An arginine on a helix of the target, a DUF982 domain-containing protein from Phyllobacterium endophyticum, lay at the center of the site occupied by a 117-residue nanobody. All structures and binding effects described here were computed, and none was measured in a laboratory.

Target: MTKRVFQHVNVDTANAGRILTVASVEDALEFMRRHWPRDKAGKFNAAERACLEALDGRQSVEAARRAFVAATQEAGLYIKERTP

Starting nanobody: QVQLVESGGGLVQSGDSLRLSCTASGRPISEFDLGWYRQAPGKRRELVADIFRSGLLSYADSVKGRFTISRDNTKDTVYLQMNSLKPEDTAVYYCNALDVRRNINYWGKGTQVTVSS

The predicted pose of the binder on its target:
Amino acid sequence: MTKRVFQHVNVDTANAGRILTVASVEDALEFMRRHWPRDKAGKFNAAERACLEALDGRQSVEAARRAFVAATQEAGLYIKERTP
Amino acid sequence: QVQLVESGGGLVQSGDSLRLSCTASGRPISEFDLGWYRQAPGKRRELVADIFRSGLLSYADSVKGRFTISRDNTKDTVYLQMNSLKPEDTAVYYCNALDVRRNINYWGKGTQVTVSS
Repeated sequence: MTKRVFQHVNVDTANAGRILTVASVEDALEFMRRHWPRDKAGKFNAAERACLEALDGRQSVEAARRAFVAATQEAGLYIKERTP
Repeated sequence: QVQLVESGGGLVQSGDSLRLSCTASGRPISEFDLGWYRQAPGKRRELVADIFRSGLLSYADSVKGRFTISRDNTKDTVYLQMNSLKPEDTAVYYCNALDVRRNINYWGKGTQVTVSS
């Protein structure tokens, strides 16, 4: 478990129809590296930068999460969290 | 610098099981996000399974329920257990270690898996 955990973000995988629950800066970066569609828009770069800065302690984990959420929304990968 | 060596490939019959291993040297596998890819003749290399640093697992839909990725950090080894193999699983299987911070991928040389009907 990483120390840069954040409130869960549910995302769709490009080819599986499987929902992944992303809950850390490190997991967000792996998702962006391995599971992102080929057509990257501008918010992808902002999210990548925010996440990398958060790993360095130069950005808050919450700001990295917000940037990641915005990028997933732009890419059509974001899945609204359902309450129990 | 990390080196990855795959083993465990071979020729098997449809319905058989096979276990692939990938052993790392140079740096511990705990530093990486780990994955298995495969490439069949005439096709692009595709992600089969990955294991995130947090332990989160993801599988390609075509192998879900049949394949299991795991790791043993004490042996610096990542595994792919492949059950209920089909001819469509025939490919060269590659181990991959992702240094997510640096965006660097380290690849093994690959191991051939051939599934006959």

That arginine, Arg34, formed a salt bridge with the binder's Asp50 and hydrogen bonds with its Tyr37 and Asn96. Numbering is sequential along each chain. Below, substituted residues belong to the binder and the partners they touch to the target.

The first variant combined I29V and D33L in CDR1 with R101L in CDR3. Ile29 had no steady partner, Asp33 lay against the like-charged Glu30, and Arg101 paired with Asp56. Under these substitutions, predicted affinity moved sharply upward, and the variant became the running best. Leu33 packed against Glu30 and Arg34, and the binder's Arg53 gained a salt bridge to Glu30. Val29 remained uninvolved and Leu101 made only glancing contacts, so relief of charge repulsion was the likeliest explanation.

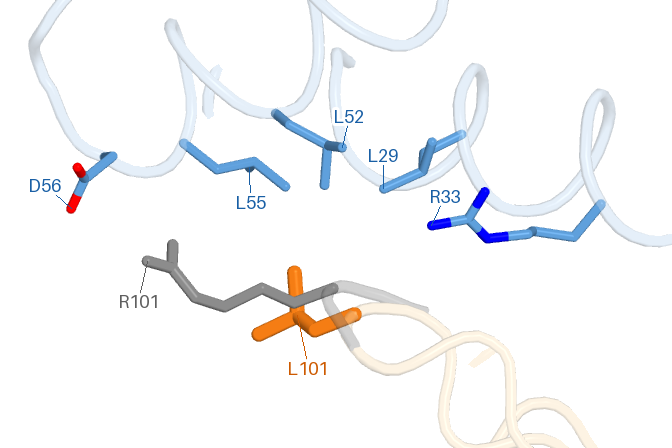
R101L near the target's Leu55 and Asp56, with the old side chain gray, the new one orange and target residues blue. Each close-up shows one of several predicted models, with close polar atoms joined by dashes; the text goes by what most predictions agree on, which may be fewer bonds.

L57F altered a CDR2 leucine that grazed Leu20, and N103D a CDR3 asparagine resting on Arg33. Computed binding strength seemed level with the running best, which stayed in place. Phe57 met Arg18 and Asp103 formed a salt bridge with Arg33, perhaps too exposed to repay the cost of shedding water.

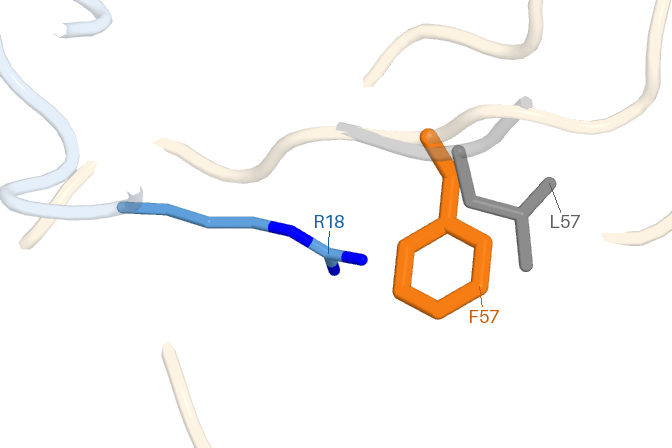
L57F beside the target's Arg18.

Next came S58L, L98N and L101R. Ser58 in CDR2 had touched Leu20, Leu98 in CDR3 lay on Arg33, and Leu101 brushed Leu55 and its neighbors. The binder ended up binding better in the prediction, and all three were carried forward. Leu58 reached Thr13, Arg18, Leu20 and His35, Asn98 stayed on Arg33, and Arg101 recovered its bridge to Asp56. Broader packing and the restored charge pair may both have contributed.

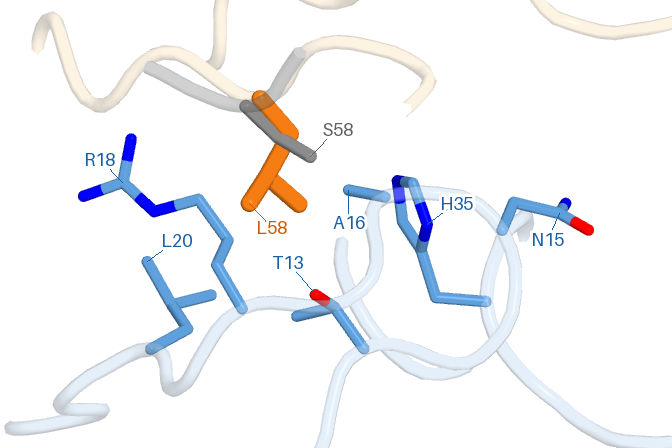
S58L among the target's Thr13, Arg18, Leu20 and His35.

L34Y, R101S and N103H replaced a CDR1 leucine whose backbone bonded to Arg34, the arginine paired with Asp56, and the asparagine on Arg33. Modelled affinity moved steeply downward. Although His103 hydrogen-bonded to Arg33, Ser101 lost the salt bridge, and binder positions 33 and 34 both lost their backbone bonds to Arg34. The bulky tyrosine may have displaced CDR1.

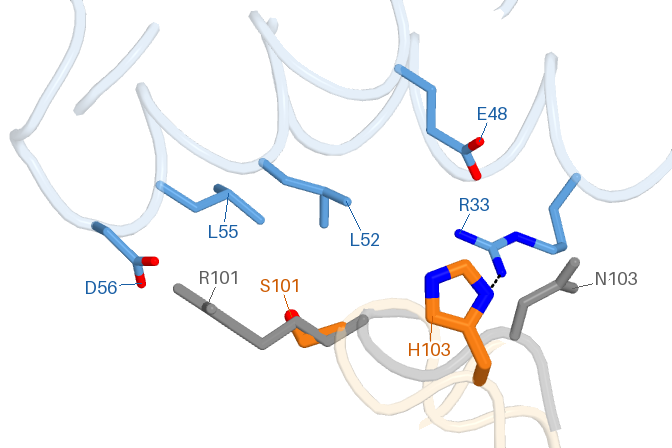
R101S and N103H with the target's Arg33, Leu55 and Asp56.

L33F, R53G and L57F changed the leucine on Glu30 and Arg34, the CDR2 arginine bridging to Glu30, and a leucine barely reaching Arg18. Predicted binding strength seemed level with the running best, and none was kept. Phe33 spread over Glu26, Leu29, Glu30 and Arg33, possibly offsetting the salt bridge that glycine gave up, while Phe57 made a backbone bond to Arg18.

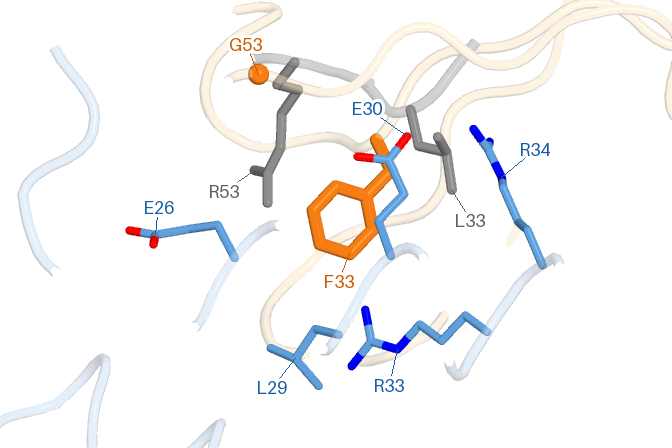
L33F and R53G near the target's Glu26, Leu29, Glu30 and Arg33.

F52I, N96W and V100K were tested together. Phe52 in CDR2 had covered Asp27, Glu30 and Phe31; in CDR3, Asn96 bonded to Arg34 and Val100 lay on Leu29 and Glu30. The binder was expected to bind far worse, and no reliable complex emerged. Loss of the ring, crowding by tryptophan or a lysine near Arg33 could each have been responsible.

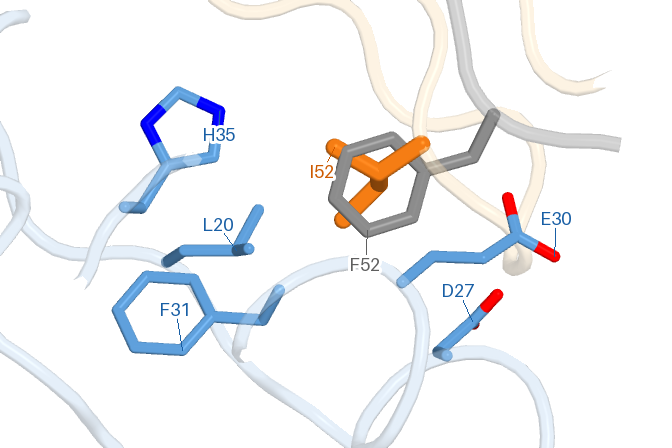
F52I, laid onto the earlier design's pose, near the target's Asp27, Glu30 and Phe31.

R53K and N98Q modified the arginine paired with Glu30 and the asparagine on Arg33. Under this pair, computed affinity moved downward. Gln98 added a hydrogen bond to Arg34, but Lys53 touched Glu30 without forming the salt bridge. Lysine may have been a poor stand-in for arginine's forked head, though glycine had been tolerated alongside other changes.

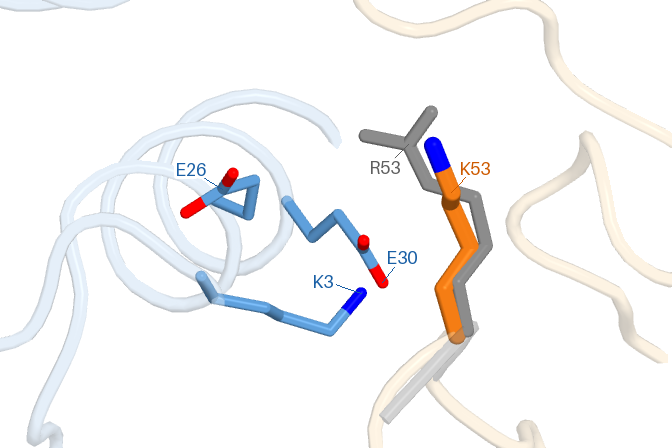
R53K beside the target's Glu30.

R53K recurred with S54H and V100Y, where Ser54 in CDR2 had hydrogen-bonded to Asp27 and Val100 lay on Leu29 and Glu30. Binding strength was predicted to be lower than for the running best. Tyr100 extended to Glu26, and His54 left Asp27 for Lys3 and Glu26. The Glu30 bridge and both CDR1 backbone bonds to Arg34 disappeared, suggesting that the added packing could not replace those polar links.

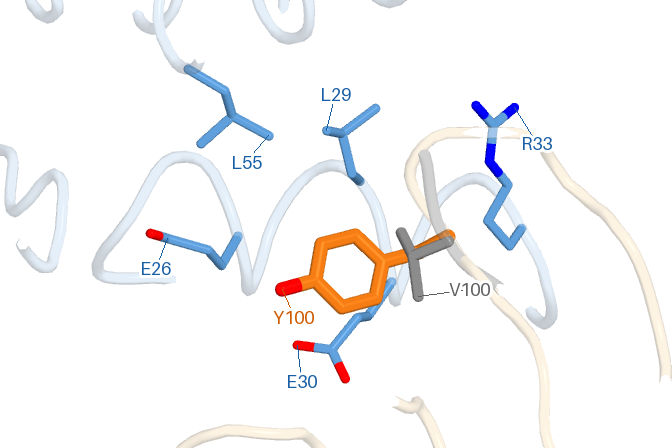
V100Y near the target's Glu26, Leu29, Glu30 and Arg33.

G35F, S54Q and Y59F involved a CDR1 glycine just touching Arg34, the serine bonded to Asp27, and a CDR2 tyrosine skimming Ala16. The modelled binder ended up binding far worse, with no dependable placement on the target. A ring in place of glycine might have crowded Arg34, but this remained conjecture.

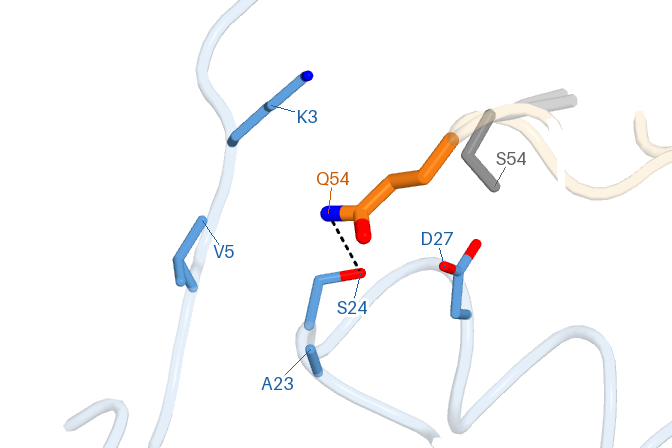
S54Q near the target's Lys3, Ser24 and Asp27.

L33K, Y59S and R101S removed the leucine on Glu30 and Arg34, the tyrosine near Ala16, and the partner of Asp56. Predicted affinity moved far downward, and the binding geometry was again uncertain. Lysine might have suited Glu30, but it would also have brought positive charge toward Arg33 and Arg34.

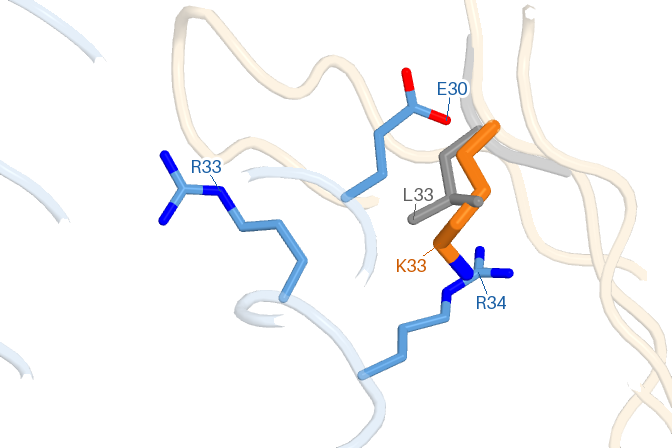
L33K, laid onto the earlier design's pose, with the target's Glu30, Arg33 and Arg34.

F52Y and S54Y placed tyrosines where phenylalanine had covered Asp27, Glu30 and Phe31 and serine had bonded to Asp27. Computed binding strength seemed lower than for the running best. Tyr52 kept its packing and bonded to the Phe31 backbone, while Tyr54 turned to Met1, Lys3 and Glu26. As in the His54 variant, CDR1 lost its backbone bonds to Arg34, hinting that bulk at position 54 shifted the binder.

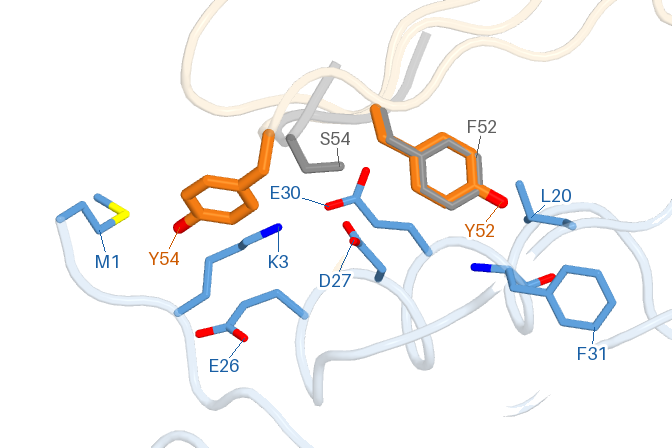
F52Y and S54Y near the target's Lys3, Glu26, Asp27 and Phe31.

L33F, L58S and N98L changed the leucine on Glu30 and Arg34, the leucine spanning Thr13 to His35, and the asparagine on Arg33. The binder was predicted to bind about as well as before and was not retained. Phe33 preserved the leucine's contacts, Leu98 touched Arg33 and Arg34, and Ser58 lost most of its packing. Either the effects canceled or Leu58 mattered less than its contacts implied.

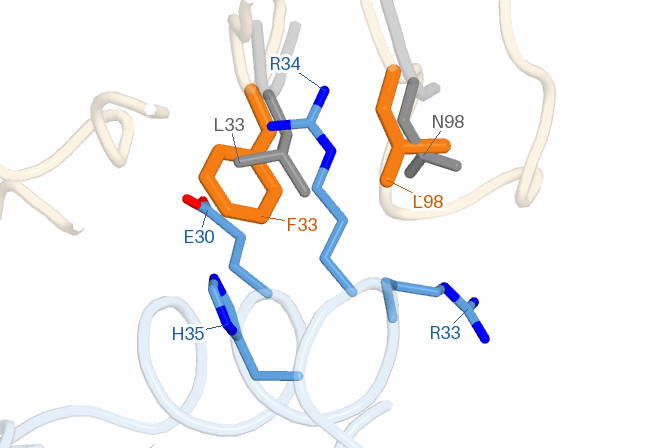
L33F and N98L with the target's Glu30, Arg33 and Arg34.

L58V, Y59F and N96V replaced that broadly packed leucine, the tyrosine near Ala16, and the asparagine bonded to Arg34. Under these substitutions, expected affinity scarcely moved, and the running best stood. Val58 still met Thr13, Leu20 and His35, and Phe59 grazed Ala16. Arg34 lost several partners, including the hydrogen bond from position 96, so the contacts did not explain the tolerance.

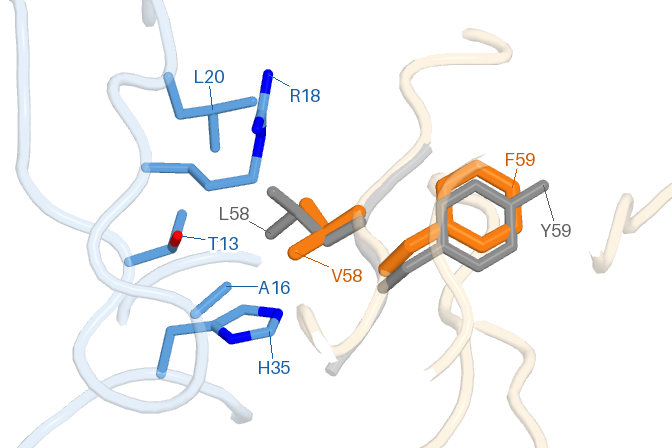
L58V and Y59F near the target's Thr13, Ala16, Leu20 and His35.

L33E and N98L altered the leucine on Glu30 and Arg34 and the asparagine on Arg33. Modelled binding strength seemed far lower than for the running best. Glu33 set a negative charge against Glu30, and Arg34 lost the binder's Tyr37 and Leu47. Since N98L had been tolerated in another combination, repulsion like that of the original Asp33 was the probable cause.

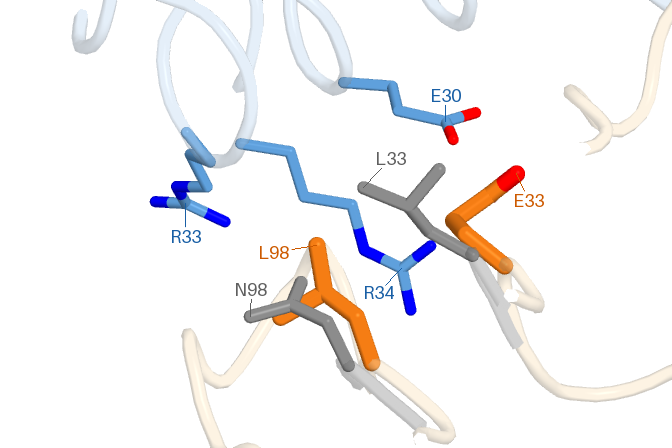
L33E and N98L beside the target's Glu30, Arg33 and Arg34.

L56I and Y59Q, both in CDR2, changed a leucine on Leu20 and Asp27 and the tyrosine skimming Ala16. The binder ended up binding better by computation and became the running best. Ile56 kept the same partners, and Gln59 only brushed Asn15 and Ala16. The binder's Leu58 traded Leu20 for Ala16 and its Lys64 bonded to the Gly17 backbone, so a subtle reseating may have helped.

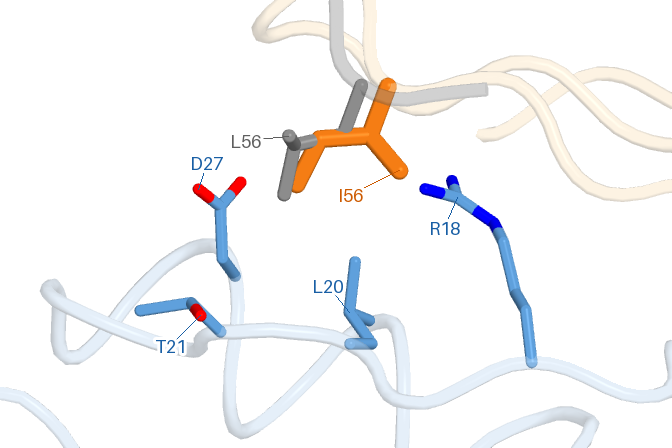
L56I beside the target's Leu20 and Asp27.

D50Q, R53Y and V100F replaced the CDR2 aspartate bound to Arg34 and His35, the arginine paired with Glu30, and the valine on Leu29 and Glu30. Predicted affinity moved sharply downward, leaving no trustworthy model of the complex. Removing two salt bridges at once was a plausible cause.

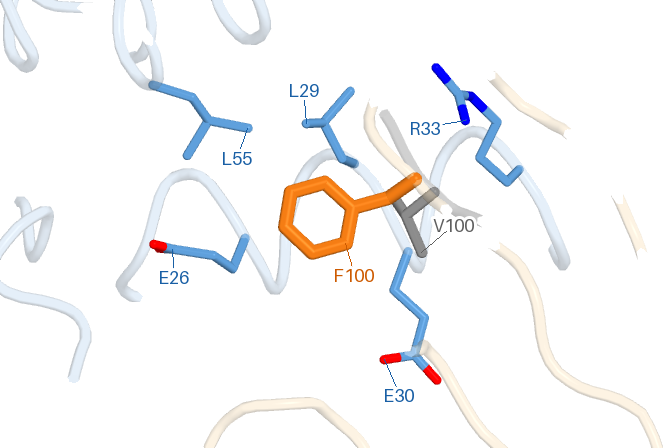
V100F near the target's Leu29, Glu30 and Arg33.

L33Y, F52L and S54N changed the leucine on Glu30, Arg33 and Arg34, the ring over Phe31, and the serine bonded to Asp27. Computed binding strength seemed far lower than for the running best, and the binder's position could not be established. Phenylalanine had been tolerated at position 33, so suspicion fell more on the other two substitutions.

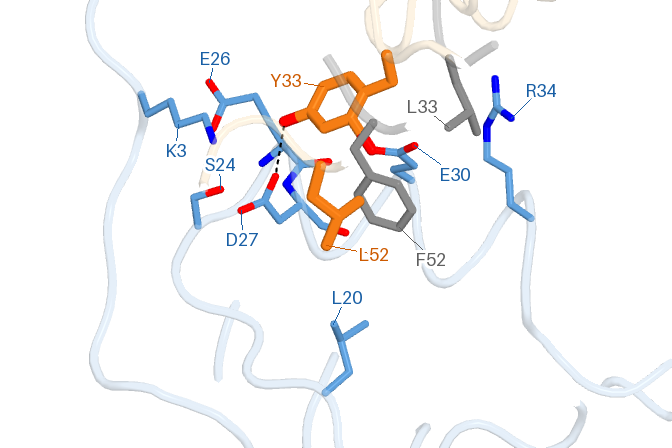
L33Y and F52L near the target's Asp27, Glu30 and Arg34.

The best design overall was the one completed by L56I and Y59Q, which also carried I29V, D33L, S58L and L98N. It had a confidently modelled interface and was predicted to bind far better than the starting nanobody.

Final nanobody: QVQLVESGGGLVQSGDSLRLSCTASGRPVSEFLLGWYRQAPGKRRELVADIFRSGILLQADSVKGRFTISRDNTKDTVYLQMNSLKPEDTAVYYCNANDVRRNINYWGKGTQVTVSS

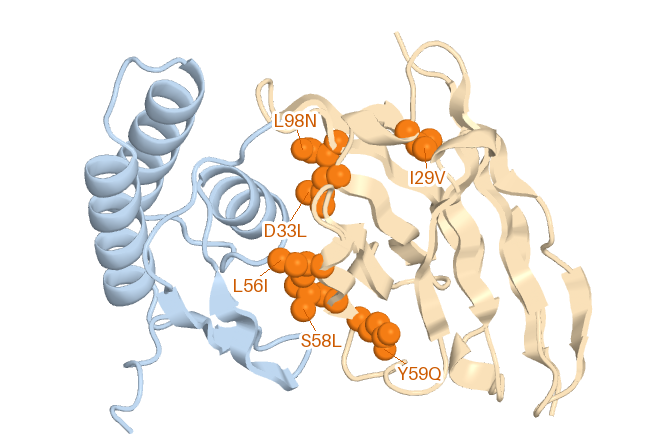
The final complex, with the target pale blue, the binder pale orange and side chains differing from the start as orange spheres.

The predictions favored a binder that enclosed the target's Arg34 with Asp50, Tyr37 and the CDR1 backbone, and placed a nonpolar side chain, leucine or phenylalanine, at position 33 beside the target's Glu30. They also favored an aromatic ring at binder position 52 over Phe31, a small serine at 54 for Asp27, a compact valine at 100, and arginines at 53 and 101 facing Glu30 and Asp56, although neither arginine was indispensable. Binder positions 57, 58 and 103 were more permissive. The clearest thing to avoid was an acidic residue at binder position 33, followed by lysine there, bulk at 34, 35 or 54, and loss of the ring at 52. Because substitutions always came in groups, these preferences remained inferences.